# A nanobody against an Enterococcus Mor domain protein

The surface this nanobody covers is mostly helical. It takes in a largely nonpolar stretch near the target's N-terminus, a central helix bearing leucines and basic side chains, and a tyrosine-bearing loop toward the C-terminus. The target is a Mor transcription activator domain-containing protein from Enterococcus, and the sequence used may be just one domain of it.

Target sequence: MAYQNAFELLPEEIVKEIQKYVNSTILYIPKRSTERLPWGSKTASKELLRQRNQQIYQEYQLGKSTRELAGSYYMDIKSIQRIIRTIKKQC

Starting nanobody: QVQLVESGGGLVQAGGSLRLSCAASGSMGIFLLTGWYRQAPGKQRELVAAILLGGQTFYGDFVKGRFTISRGNAKNTVYLQMNSLSVEDTAVYYCAALVLDEDGDYNFYWGQGTQVTVSS

Predicted structure:
């Protein structure tokens, strides 16, 4: 319900393209490539965030700067730094 | 808290050009869409242009190839290049974003708006 209210201001064609992107991103997960989470569920949404954050940290460990990551993920640098710091604490 | 900051509005003569900018900050969420809406006096807000996370773009039918939405190289900044402006383009232009926030909720955010006025 809450997620549908946020989409009410978008033309239906744009909503369909967002749904395709979200579904495609979930399907890109190597360990669960044959399973899909329901579109728009809170569990699926949190998994997208977790996987985005883990990927950011992995790329950081491979040598990408926080500036490069901010550009790649369309985030400000402080948010990237906070993600990295949070994951490091959970080592 | 997502913050959207617009700039670039103003007064321009018909046939002229303006470039609007929108900088987004303050969220660790996923920006699924960033774009521009406009509202002229007495009218409802209407979509001008949007760019999705994957780079796809969409335009309102009235744009007719005159406007281009793009992302900046650094930070979460989105631009609207507006060419061949006419008096019908006079409106308040709002930056907008659809964000999947940290708590797993989808939320739609608005900037404060920037006035674009096209004189004949």
């Amino acid at each position: 319900m809450a997620y549908q209210n946020a989409f009410e201001l978008l033309p239906e064609e744009i909503v369909k393209e967002i749904q395709k992107y979200v579904n495609s991103t979930i399907l890109y997960i190597p360990k669960r490539s044959t399973e899909r989470l329901p579109w728009g569920s809170k569990t699926a949404s949190k998994e997208l965030l977790r996987q985005r954050n883990q990927q950011i940290y992995q790329e950081y460990q491979l040598g990408k700067s926080t500036r490069e990551l901010a550009g790649s993920y369309y985030m400000d640098i402080k948010s990237i730094q906070r993600i990295i710091r949070t994951i490091k604490k959970q080592c | 808290q997502v913050q959207l900051v617009e700039s670039g509005g103003g007064l321009v003569q018909a046939g002229g050009s303006l470039r609007l900018s929108c900088a987004a900050s303050g969220s660790m969420g996923i920006f699924l869409l960033t774009g521009w809406y406009r509202q002229a006096p007495g009218k409802q807000r209407e979509l001008v242009a949007a760019i999705l996370l994957g780079g796809q773009t969409f335009y309102g039918d009235f744009v007719k190839g005159r406007f281009t939405i793009s992302r900046g190289n650094a930070k979460n900044t989105v631009y609207l290049q507006m060419n061949s402006l006419s008096v019908e383009d006079t409106a308040v232009y709002y930056c907008a974003a659809l964000v999947l926030d940290e708590d797993g909720d989808y939320n739609f955010y608005w900037g404060q708006g920037t006035q674009v006025t096209v004189s004949s």

All structures and effects on binding described here are predicted by computation, not measured in a laboratory. Residues are numbered sequentially along each chain, without an antibody numbering scheme, and belong to the nanobody unless marked as the target's. Each mutant is compared with the parent sequence, meaning the best design up to that point.

## CDR contacts with the target's helices

The first mutant changes glycine 29 to tyrosine, phenylalanine 58 to tyrosine and aspartate 105 to glutamine. In the parent sequence, the Gly29 backbone hydrogen-bonds to target Arg52, Phe58 lies across target Glu13, Ile14 and Glu17, and Asp105 forms a salt bridge with target Lys42. Predicted affinity falls, and the swaps are dropped. The complex cannot be modelled reliably, so the contacts offer no explanation.

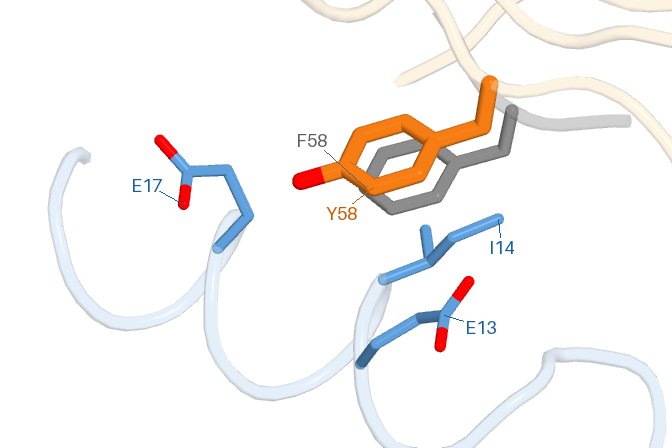
Phenylalanine 58 to tyrosine, with the old side chain gray, the new one orange and target Glu13, Ile14 and Glu17 blue. Dashes in these pictures mark polar contacts in a single prediction; the description keeps to bonds found in a majority of the models.

Aspartate 105 to tyrosine is next paired with phenylalanine 108 to tyrosine. Asp105 is the partner of target Lys42, while Phe108 rests against target Ala6, Leu9 and Leu10. The calculation disfavors the pair, leaving the parent sequence unchanged. Again no dependable binding geometry emerges. Losing the salt bridge or placing a hydroxyl among nonpolar groups could each be costly.

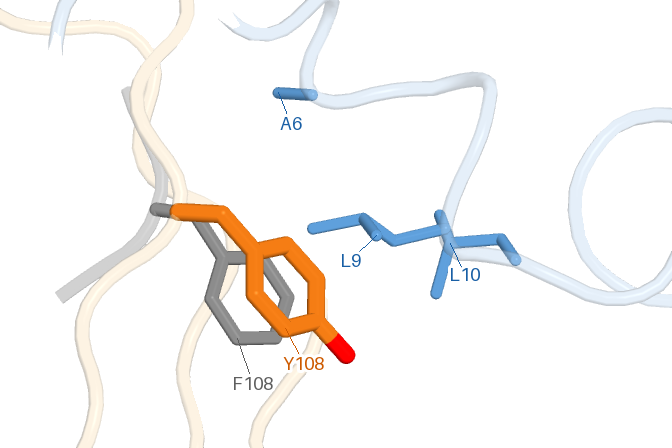
Phenylalanine 108 to tyrosine, beside target Ala6, Leu9 and Leu10.

Within CDR1, a mutant takes methionine 28 to glycine and phenylalanine 31 to valine. Met28 contacts target Ser79, Arg82 and Ile83 and bonds through its backbone to target Arg52, while Phe31 only grazes target Tyr74. The combination is predicted to improve binding and becomes the parent sequence. Gly28 keeps the backbone bond and Val31 settles against target Tyr74, although Leu32 loosens from target Ile18. Smaller residues may let the loop seat better, but neither swap can be credited alone.

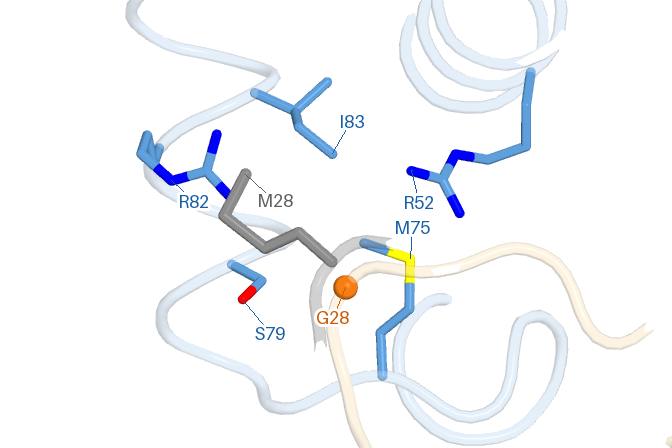
Methionine 28 to glycine, with target Arg52, Met75, Ser79, Arg82 and Ile83.

Isoleucine 30 to tyrosine replaces a side chain nestled against target Leu48, Leu49 and Arg52. Predicted affinity rises, and the swap is carried forward. Tyr30 gives up target Leu49 but hydrogen-bonds to target Tyr21. Elsewhere, Gly26 pairs its backbone with those of target Tyr74 and Asp76, and framework Arg71 bonds to the backbone of target Ser72, while Leu98 leaves target Ala6. The added hydrogen bonds plausibly outweigh the lost packing.

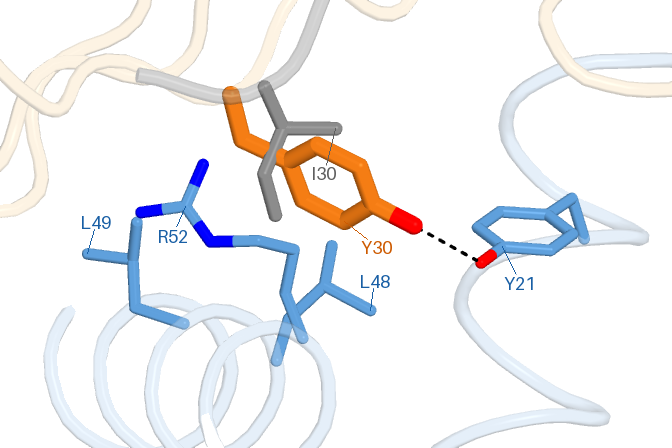
Isoleucine 30 to tyrosine, among target Tyr21, Leu48, Leu49 and Arg52.

In CDR3, aspartate 103 to glutamate lengthens a residue whose backbone hydrogen-bonds to target Lys42. This is expected to reduce affinity and is not kept. Glu103 only brushes target Lys42 and Lys46, Gly104 loses its backbone bond to target Ser45, and Tyr106 parts from target Tyr3. Since the charge is unchanged, a shift in loop shape is the likelier cause.

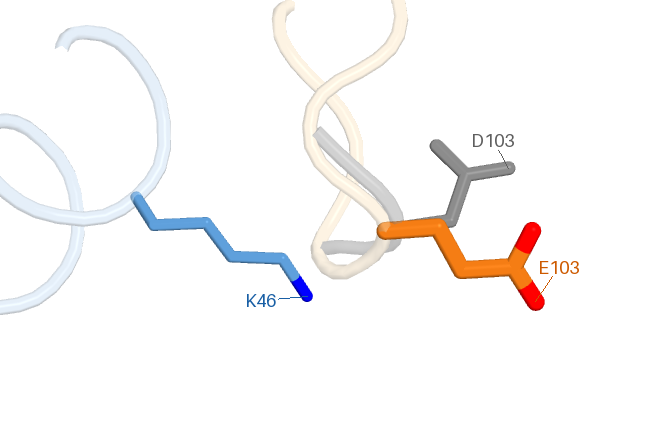
Aspartate 103 to glutamate, near target Lys46.

The next mutant combines tyrosine 30 to isoleucine, leucine 32 to phenylalanine and threonine 34 to valine. Tyr30 bonds to target Tyr21 and leans on target Leu48 and Arg52, Leu32 scarcely reaches target Ile18, and Thr34 sits against target Tyr74. The set is favored by the calculation and enters the parent sequence. Phe32 spans target Ile18, Tyr21 and Val22, Ile30 regains target Leu49, Val34 stays on target Tyr74, and Leu98 returns to target Ala6. Fuller nonpolar packing probably repays the lost hydrogen bond, though the individual contributions are unresolved.

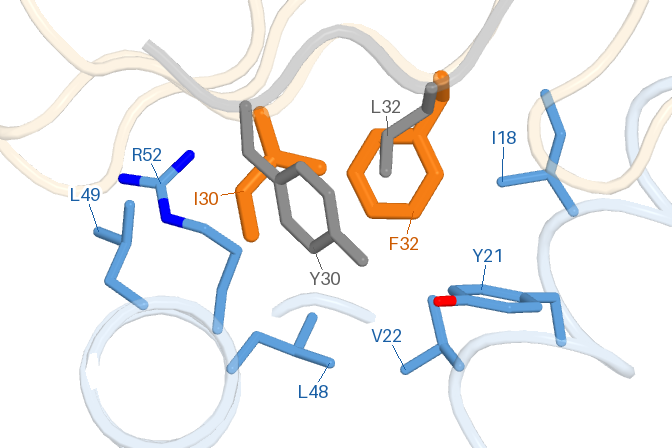
Tyrosine 30 to isoleucine and leucine 32 to phenylalanine, with target Ile18, Tyr21, Val22, Leu48, Leu49 and Arg52.

## Around the target's leucine pairs

Aspartate 101 to leucine removes a charge from a CDR3 position in glancing contact with target Leu49. The swap is predicted to be harmful, so Asp101 stays. Leu101 engages that leucine no more closely, and the contacts do not explain the loss.

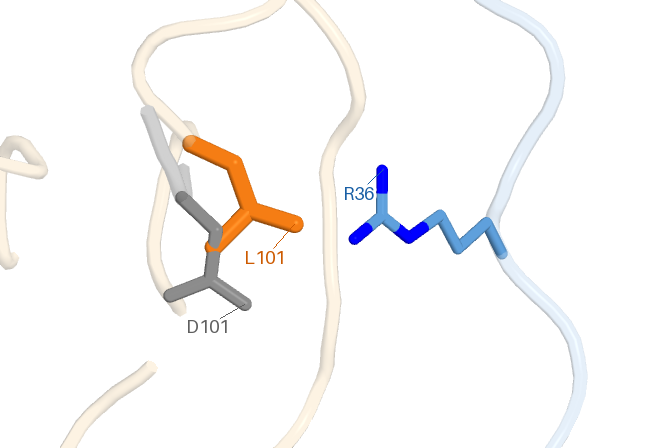
Aspartate 101 to leucine, shown with target Arg36.

Isoleucine 30 to tryptophan, phenylalanine 58 to tyrosine and leucine 100 to glutamine come together. Ile30 and Leu100 share target Leu48 and Leu49, also touching target Arg52 and Ser45 respectively, and Phe58 covers target Glu13, Ile14 and Glu17. Predicted affinity falls sharply, and the mutant is set aside. Its placement on the target is too uncertain to interpret, though added bulk and a polar amide at the same leucine pair could spoil the fit.

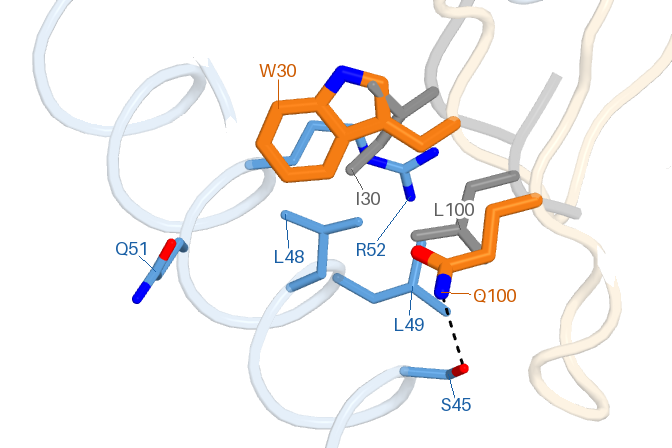
Isoleucine 30 to tryptophan and leucine 100 to glutamine, with target Ser45, Leu48, Leu49, Gln51 and Arg52.

Phenylalanine 108 to methionine puts a flexible chain in place of the ring that meets target Ala6, Leu9 and Leu10. The change is predicted to be harmless but brings no clear gain, so Phe108 remains. Met108 holds only target Leu10, while framework Tyr37 gains packing against target Leu9, which may compensate.

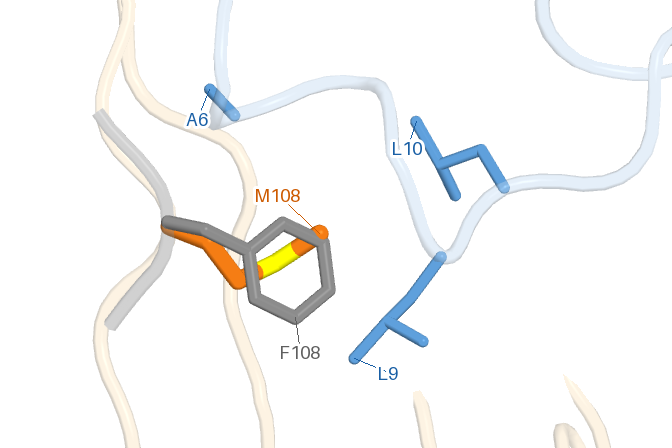
Phenylalanine 108 to methionine, next to target Ala6, Leu9 and Leu10.

## The CDR1 backbone and the aromatic contacts

Glycine 26 to tyrosine and glycine 28 to arginine add side chains where the nanobody binds through its main chain. Gly26 bonds to the backbone of target Tyr74 and Asp76, and Gly28 to target Arg52. The pair is predicted to impair binding severely and is discarded. Tyr26 lies against target Met75 and Asp76 without the former backbone bonds, Arg71 loses target Ser72, and Val78 loses target Tyr74. Arg28 keeps its backbone bond and adds a hydrogen bond to target Ser79, but sits near the like charge of target Arg82. Repulsion and a displaced loop may both contribute, even though Ser27 picks up a backbone bond to target Tyr74.

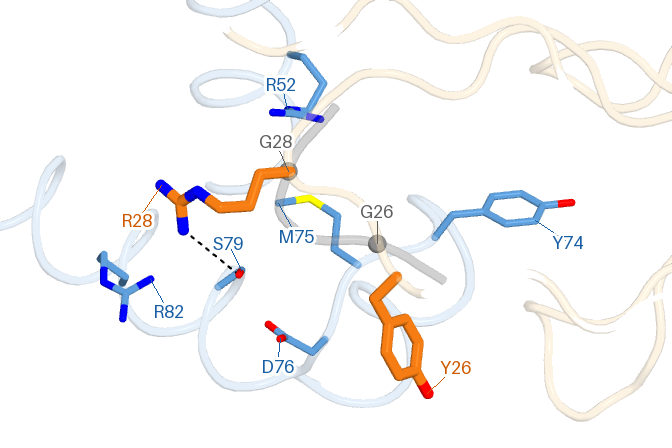
Glycine 26 to tyrosine and glycine 28 to arginine, with target Arg52, Tyr74, Met75, Asp76, Ser79 and Arg82.

Another mutant carries glycine 29 to asparagine, glutamine 56 to tyrosine and tyrosine 106 to asparagine. The Gly29 backbone bonds to target Arg52, Gln56 lies along target Glu17, and Tyr106 meets target Phe7. The calculation strongly disfavors this set, and none of it is retained. No trustworthy structure results, so a strained CDR1 or lost aromatic packing can only be conjectured.

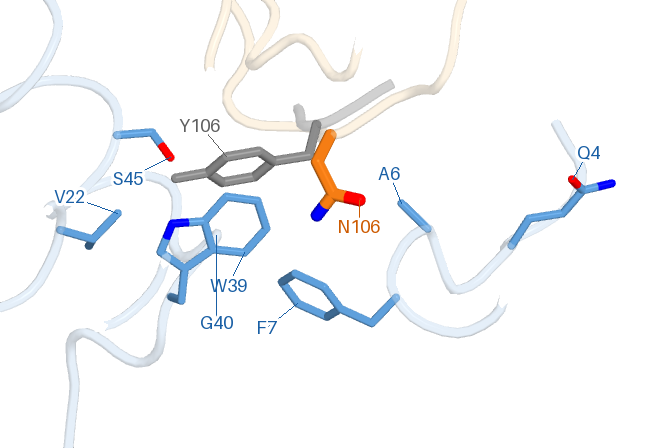
Tyrosine 106 to asparagine, with surrounding target residues including Phe7, Val22 and Trp39.

Phenylalanine 32 to valine is combined with alanine 50 to valine and tyrosine 106 to phenylalanine. Phe32 covers target Ile18, Tyr21 and Val22, Ala50 just reaches target Ile14, and Tyr106 contacts target Phe7. These swaps are expected to reduce affinity, and the parent sequence stands. Val32 retains only target Ile18, Val50 gains nothing, and Phe106 adds target Tyr3. Leu98 also loses target Ala6, and Asp103 its bond to target Lys42. Reduced coverage at position 32 is a plausible cause, but it is not isolated.

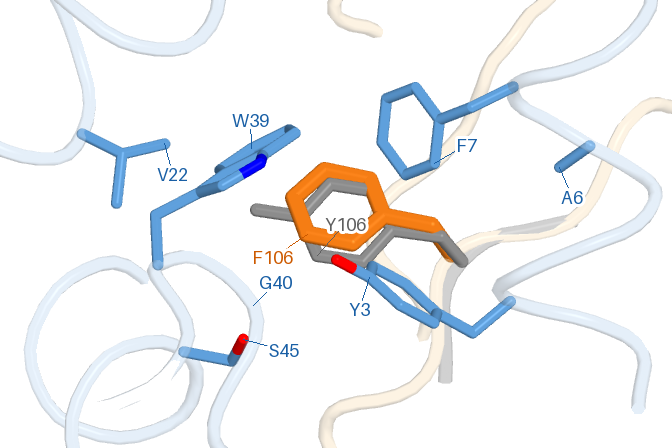
Tyrosine 106 to phenylalanine, with target residues including Tyr3, Phe7 and Trp39.

## CDR2 and the target's tyrosines

Valine 34 to threonine and glutamine 56 to isoleucine alter residues resting on target Tyr74 and Glu17, respectively. Predicted affinity drops steeply, and neither is adopted. Thr34 has no persistent target contact, and Ile56 only skims target Glu17. Ala24 also leaves target Tyr74, and Gly26 loses its backbone pairing with the target. Threonine did contact that tyrosine in an earlier parent sequence, but here its polarity may unsettle the site.

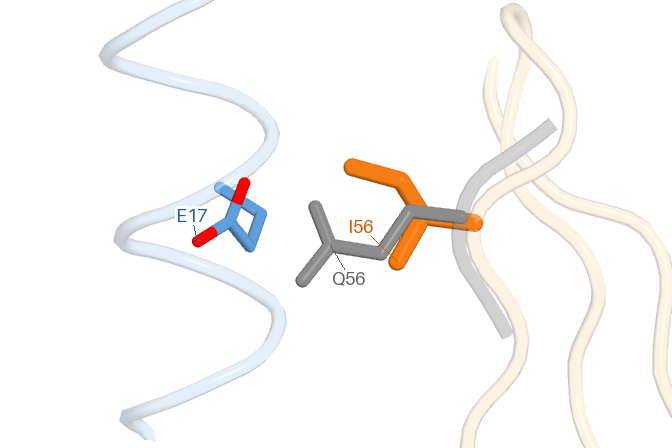
Glutamine 56 to isoleucine, beside target Glu17.

Glutamine 56 to arginine, made alone, puts a positive charge on the side chain lying against target Glu17. Predicted affinity is essentially unchanged, and Gln56 is retained. Arg56 keeps the packing and forms a salt bridge with that glutamate, but also approaches target Lys20. Attraction and repulsion may roughly cancel.

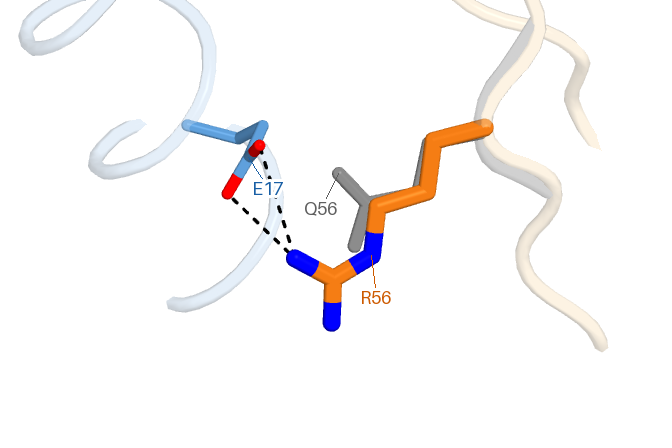
Glutamine 56 to arginine, beside target Glu17.

Phenylalanine 32 to tyrosine and phenylalanine 108 to valine change the ring on target Ile18, Tyr21 and Val22 and the ring on target Ala6, Leu9 and Leu10. Together they are predicted to be very harmful and are dropped. Tyr32 makes only marginal contact with target Ile18, Tyr21 and Leu48, and Val108 reaches just target Ala6. Bonds around target Tyr74 also rearrange, with Gly26 losing its backbone-to-backbone pairing. The hydroxyl may fit poorly at position 32, and valine is probably too short at 108.

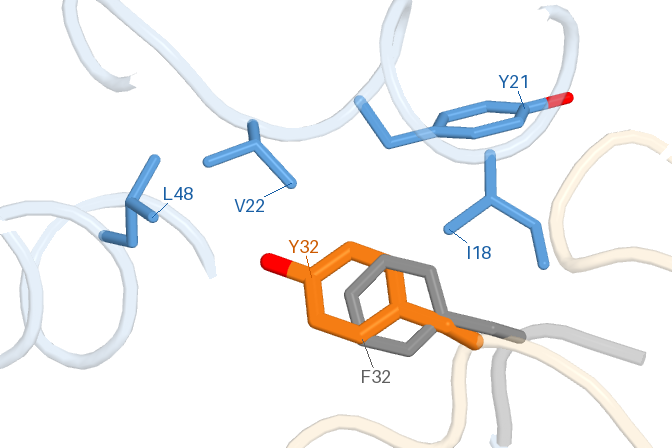
Phenylalanine 32 to tyrosine, among target Ile18, Tyr21, Val22 and Leu48.

Glycine 26 to leucine accompanies glutamine 56 to asparagine. Gly26 pairs with the backbone of target Tyr74 and Asp76, and Gln56 touches target Glu17. The mutant is predicted to impair binding and is not carried forward. Leu26 preserves the pairing, so glycine is not required for it, but the shorter Asn56 hardly reaches target Glu17. Gly28 loses its bond to target Arg52, Leu98 leaves target Ala6, and Leu100 leaves target Leu49, suggesting a wider shift in fit.

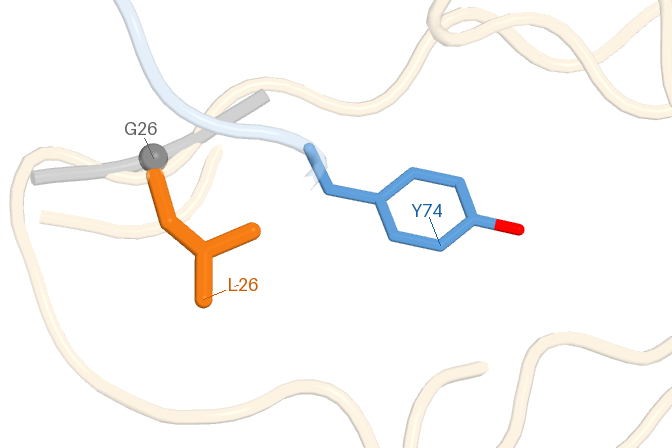
Glycine 26 to leucine, near target Tyr74.

Valine 34 to threonine appears again, now with leucine 53 to proline. Val34 contacts target Tyr74, and Leu53 contacts target Tyr21. A large fall in predicted affinity leaves the parent sequence in place. Thr34 again lacks a stable contact, Pro53 only grazes target Tyr21, Ala24 leaves target Tyr74, and Arg71 loses its bonds to the backbone of target Gly71 and Ser72. Lys75 gains a backbone bond to target Tyr74. The recurrence casts suspicion on threonine, although proline could also distort CDR2.

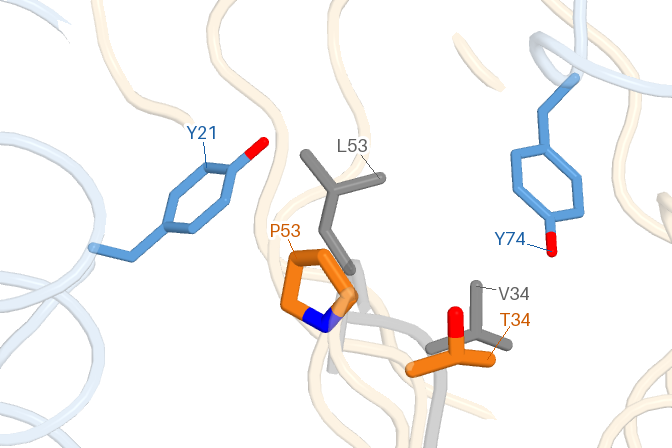
Leucine 53 to proline and valine 34 to threonine, with target Tyr21 and Tyr74.

## Aliphatic side chains in the CDRs

Leucine 100 to threonine shortens the CDR3 side chain that lies against target Ser45, Leu48 and Leu49. The swap is expected to reduce affinity greatly, so Leu100 stays. Thr100 keeps only a faint contact with target Ser45. Leu33 also loses target Leu10, Leu98 loses target Ala6, and Asp103 no longer bonds to target Lys42. Leucine's nonpolar reach appears both to cover the central helix and to steady other contacts.

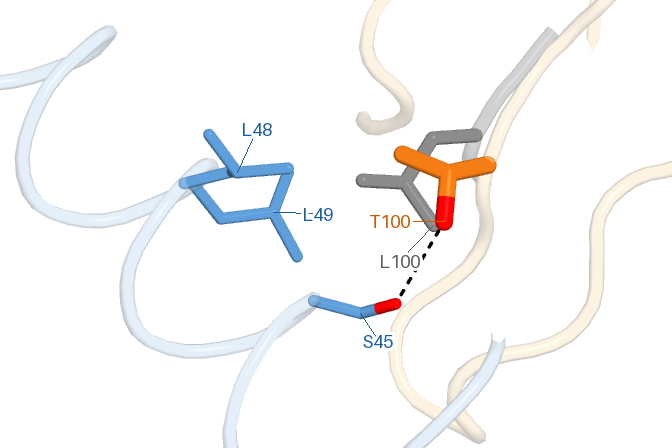
Leucine 100 to threonine, with target Ser45, Leu48 and Leu49.

Valine 34 to isoleucine and alanine 50 to methionine enlarge one residue that contacts target Tyr74 and another that lightly touches target Ile14. The pair is strongly disfavored by the calculation and is not kept. Ile34 still meets target Tyr74, Met50 reaches target Leu10 and Ile14, and Leu98 loses target Ala6. These contacts do not account for so large a loss, though crowding is possible.

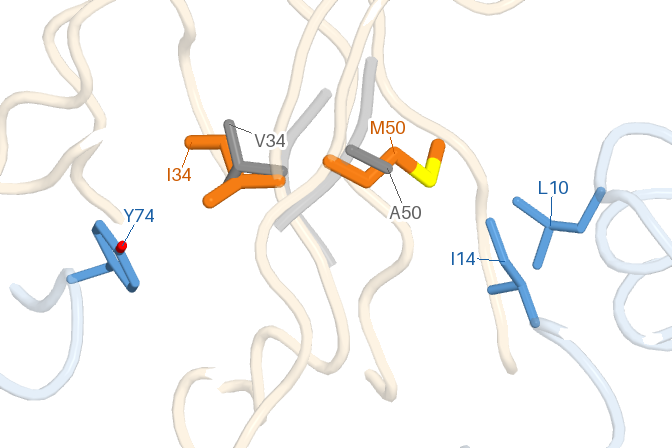
Alanine 50 to methionine and valine 34 to isoleucine, with target Leu10, Ile14 and Tyr74.

## The whole interface

The best design of the series: QVQLVESGGGLVQAGGSLRLSCAASGSGGIVFLVGWYRQAPGKQRELVAAILLGGQTFYGDFVKGRFTISRGNAKNTVYLQMNSLSVEDTAVYYCAALVLDEDGDYNFYWGQGTQVTVSS

It differs from the start by methionine 28 to glycine, phenylalanine 31 to valine, leucine 32 to phenylalanine and threonine 34 to valine, all in CDR1. Its predicted binding is far better than that of the starting nanobody, and its interface is modelled with confidence.

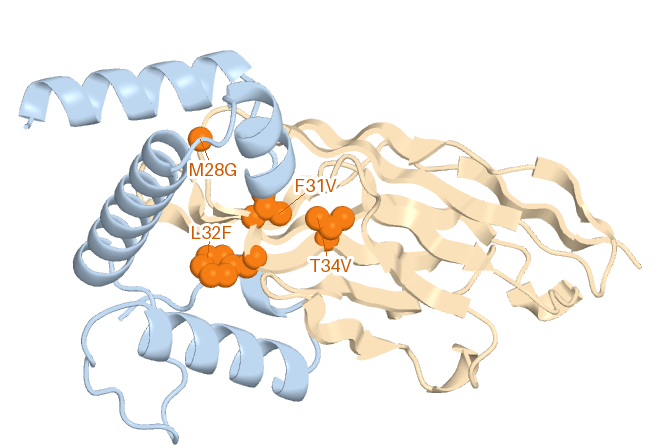
The final complex, with the target pale blue, the nanobody pale orange and the side chains that differ from the start as orange spheres.

The predictions favor a compact CDR1 fitted around target Tyr74. Val31 and Val34 meet that ring along with framework Ala24, Arg71 and Val78, while Gly26 pairs with the target's backbone and Gly28 and Gly29 bond to target Arg52. On the helices, they favor nonpolar side chains of sufficient reach: Phe32 over target Ile18, Tyr21 and Val22, and Ile30 and Leu100 over target Leu48 and Leu49. Leu100 has the clearest support from a single swap. Position 30 also accepts tyrosine, which is favored over isoleucine in an earlier parent sequence.

Toward the target's N-terminus, the favored design keeps aromatic rings at positions 58 and 106, with phenylalanine or methionine serving at 108 and glutamine or arginine at 56. Its acidic CDR3 pairs Glu102 with target Arg82 and Asp105 with target Lys42, and single swaps support keeping Asp101 and Asp103.

The calculations argue against a short polar residue at position 100. With less certainty, because the swaps come in combinations, they also disfavor larger residues at the CDR1 glycines, valine or tyrosine at 32, threonine at 34, and added bulk at 34 and 50.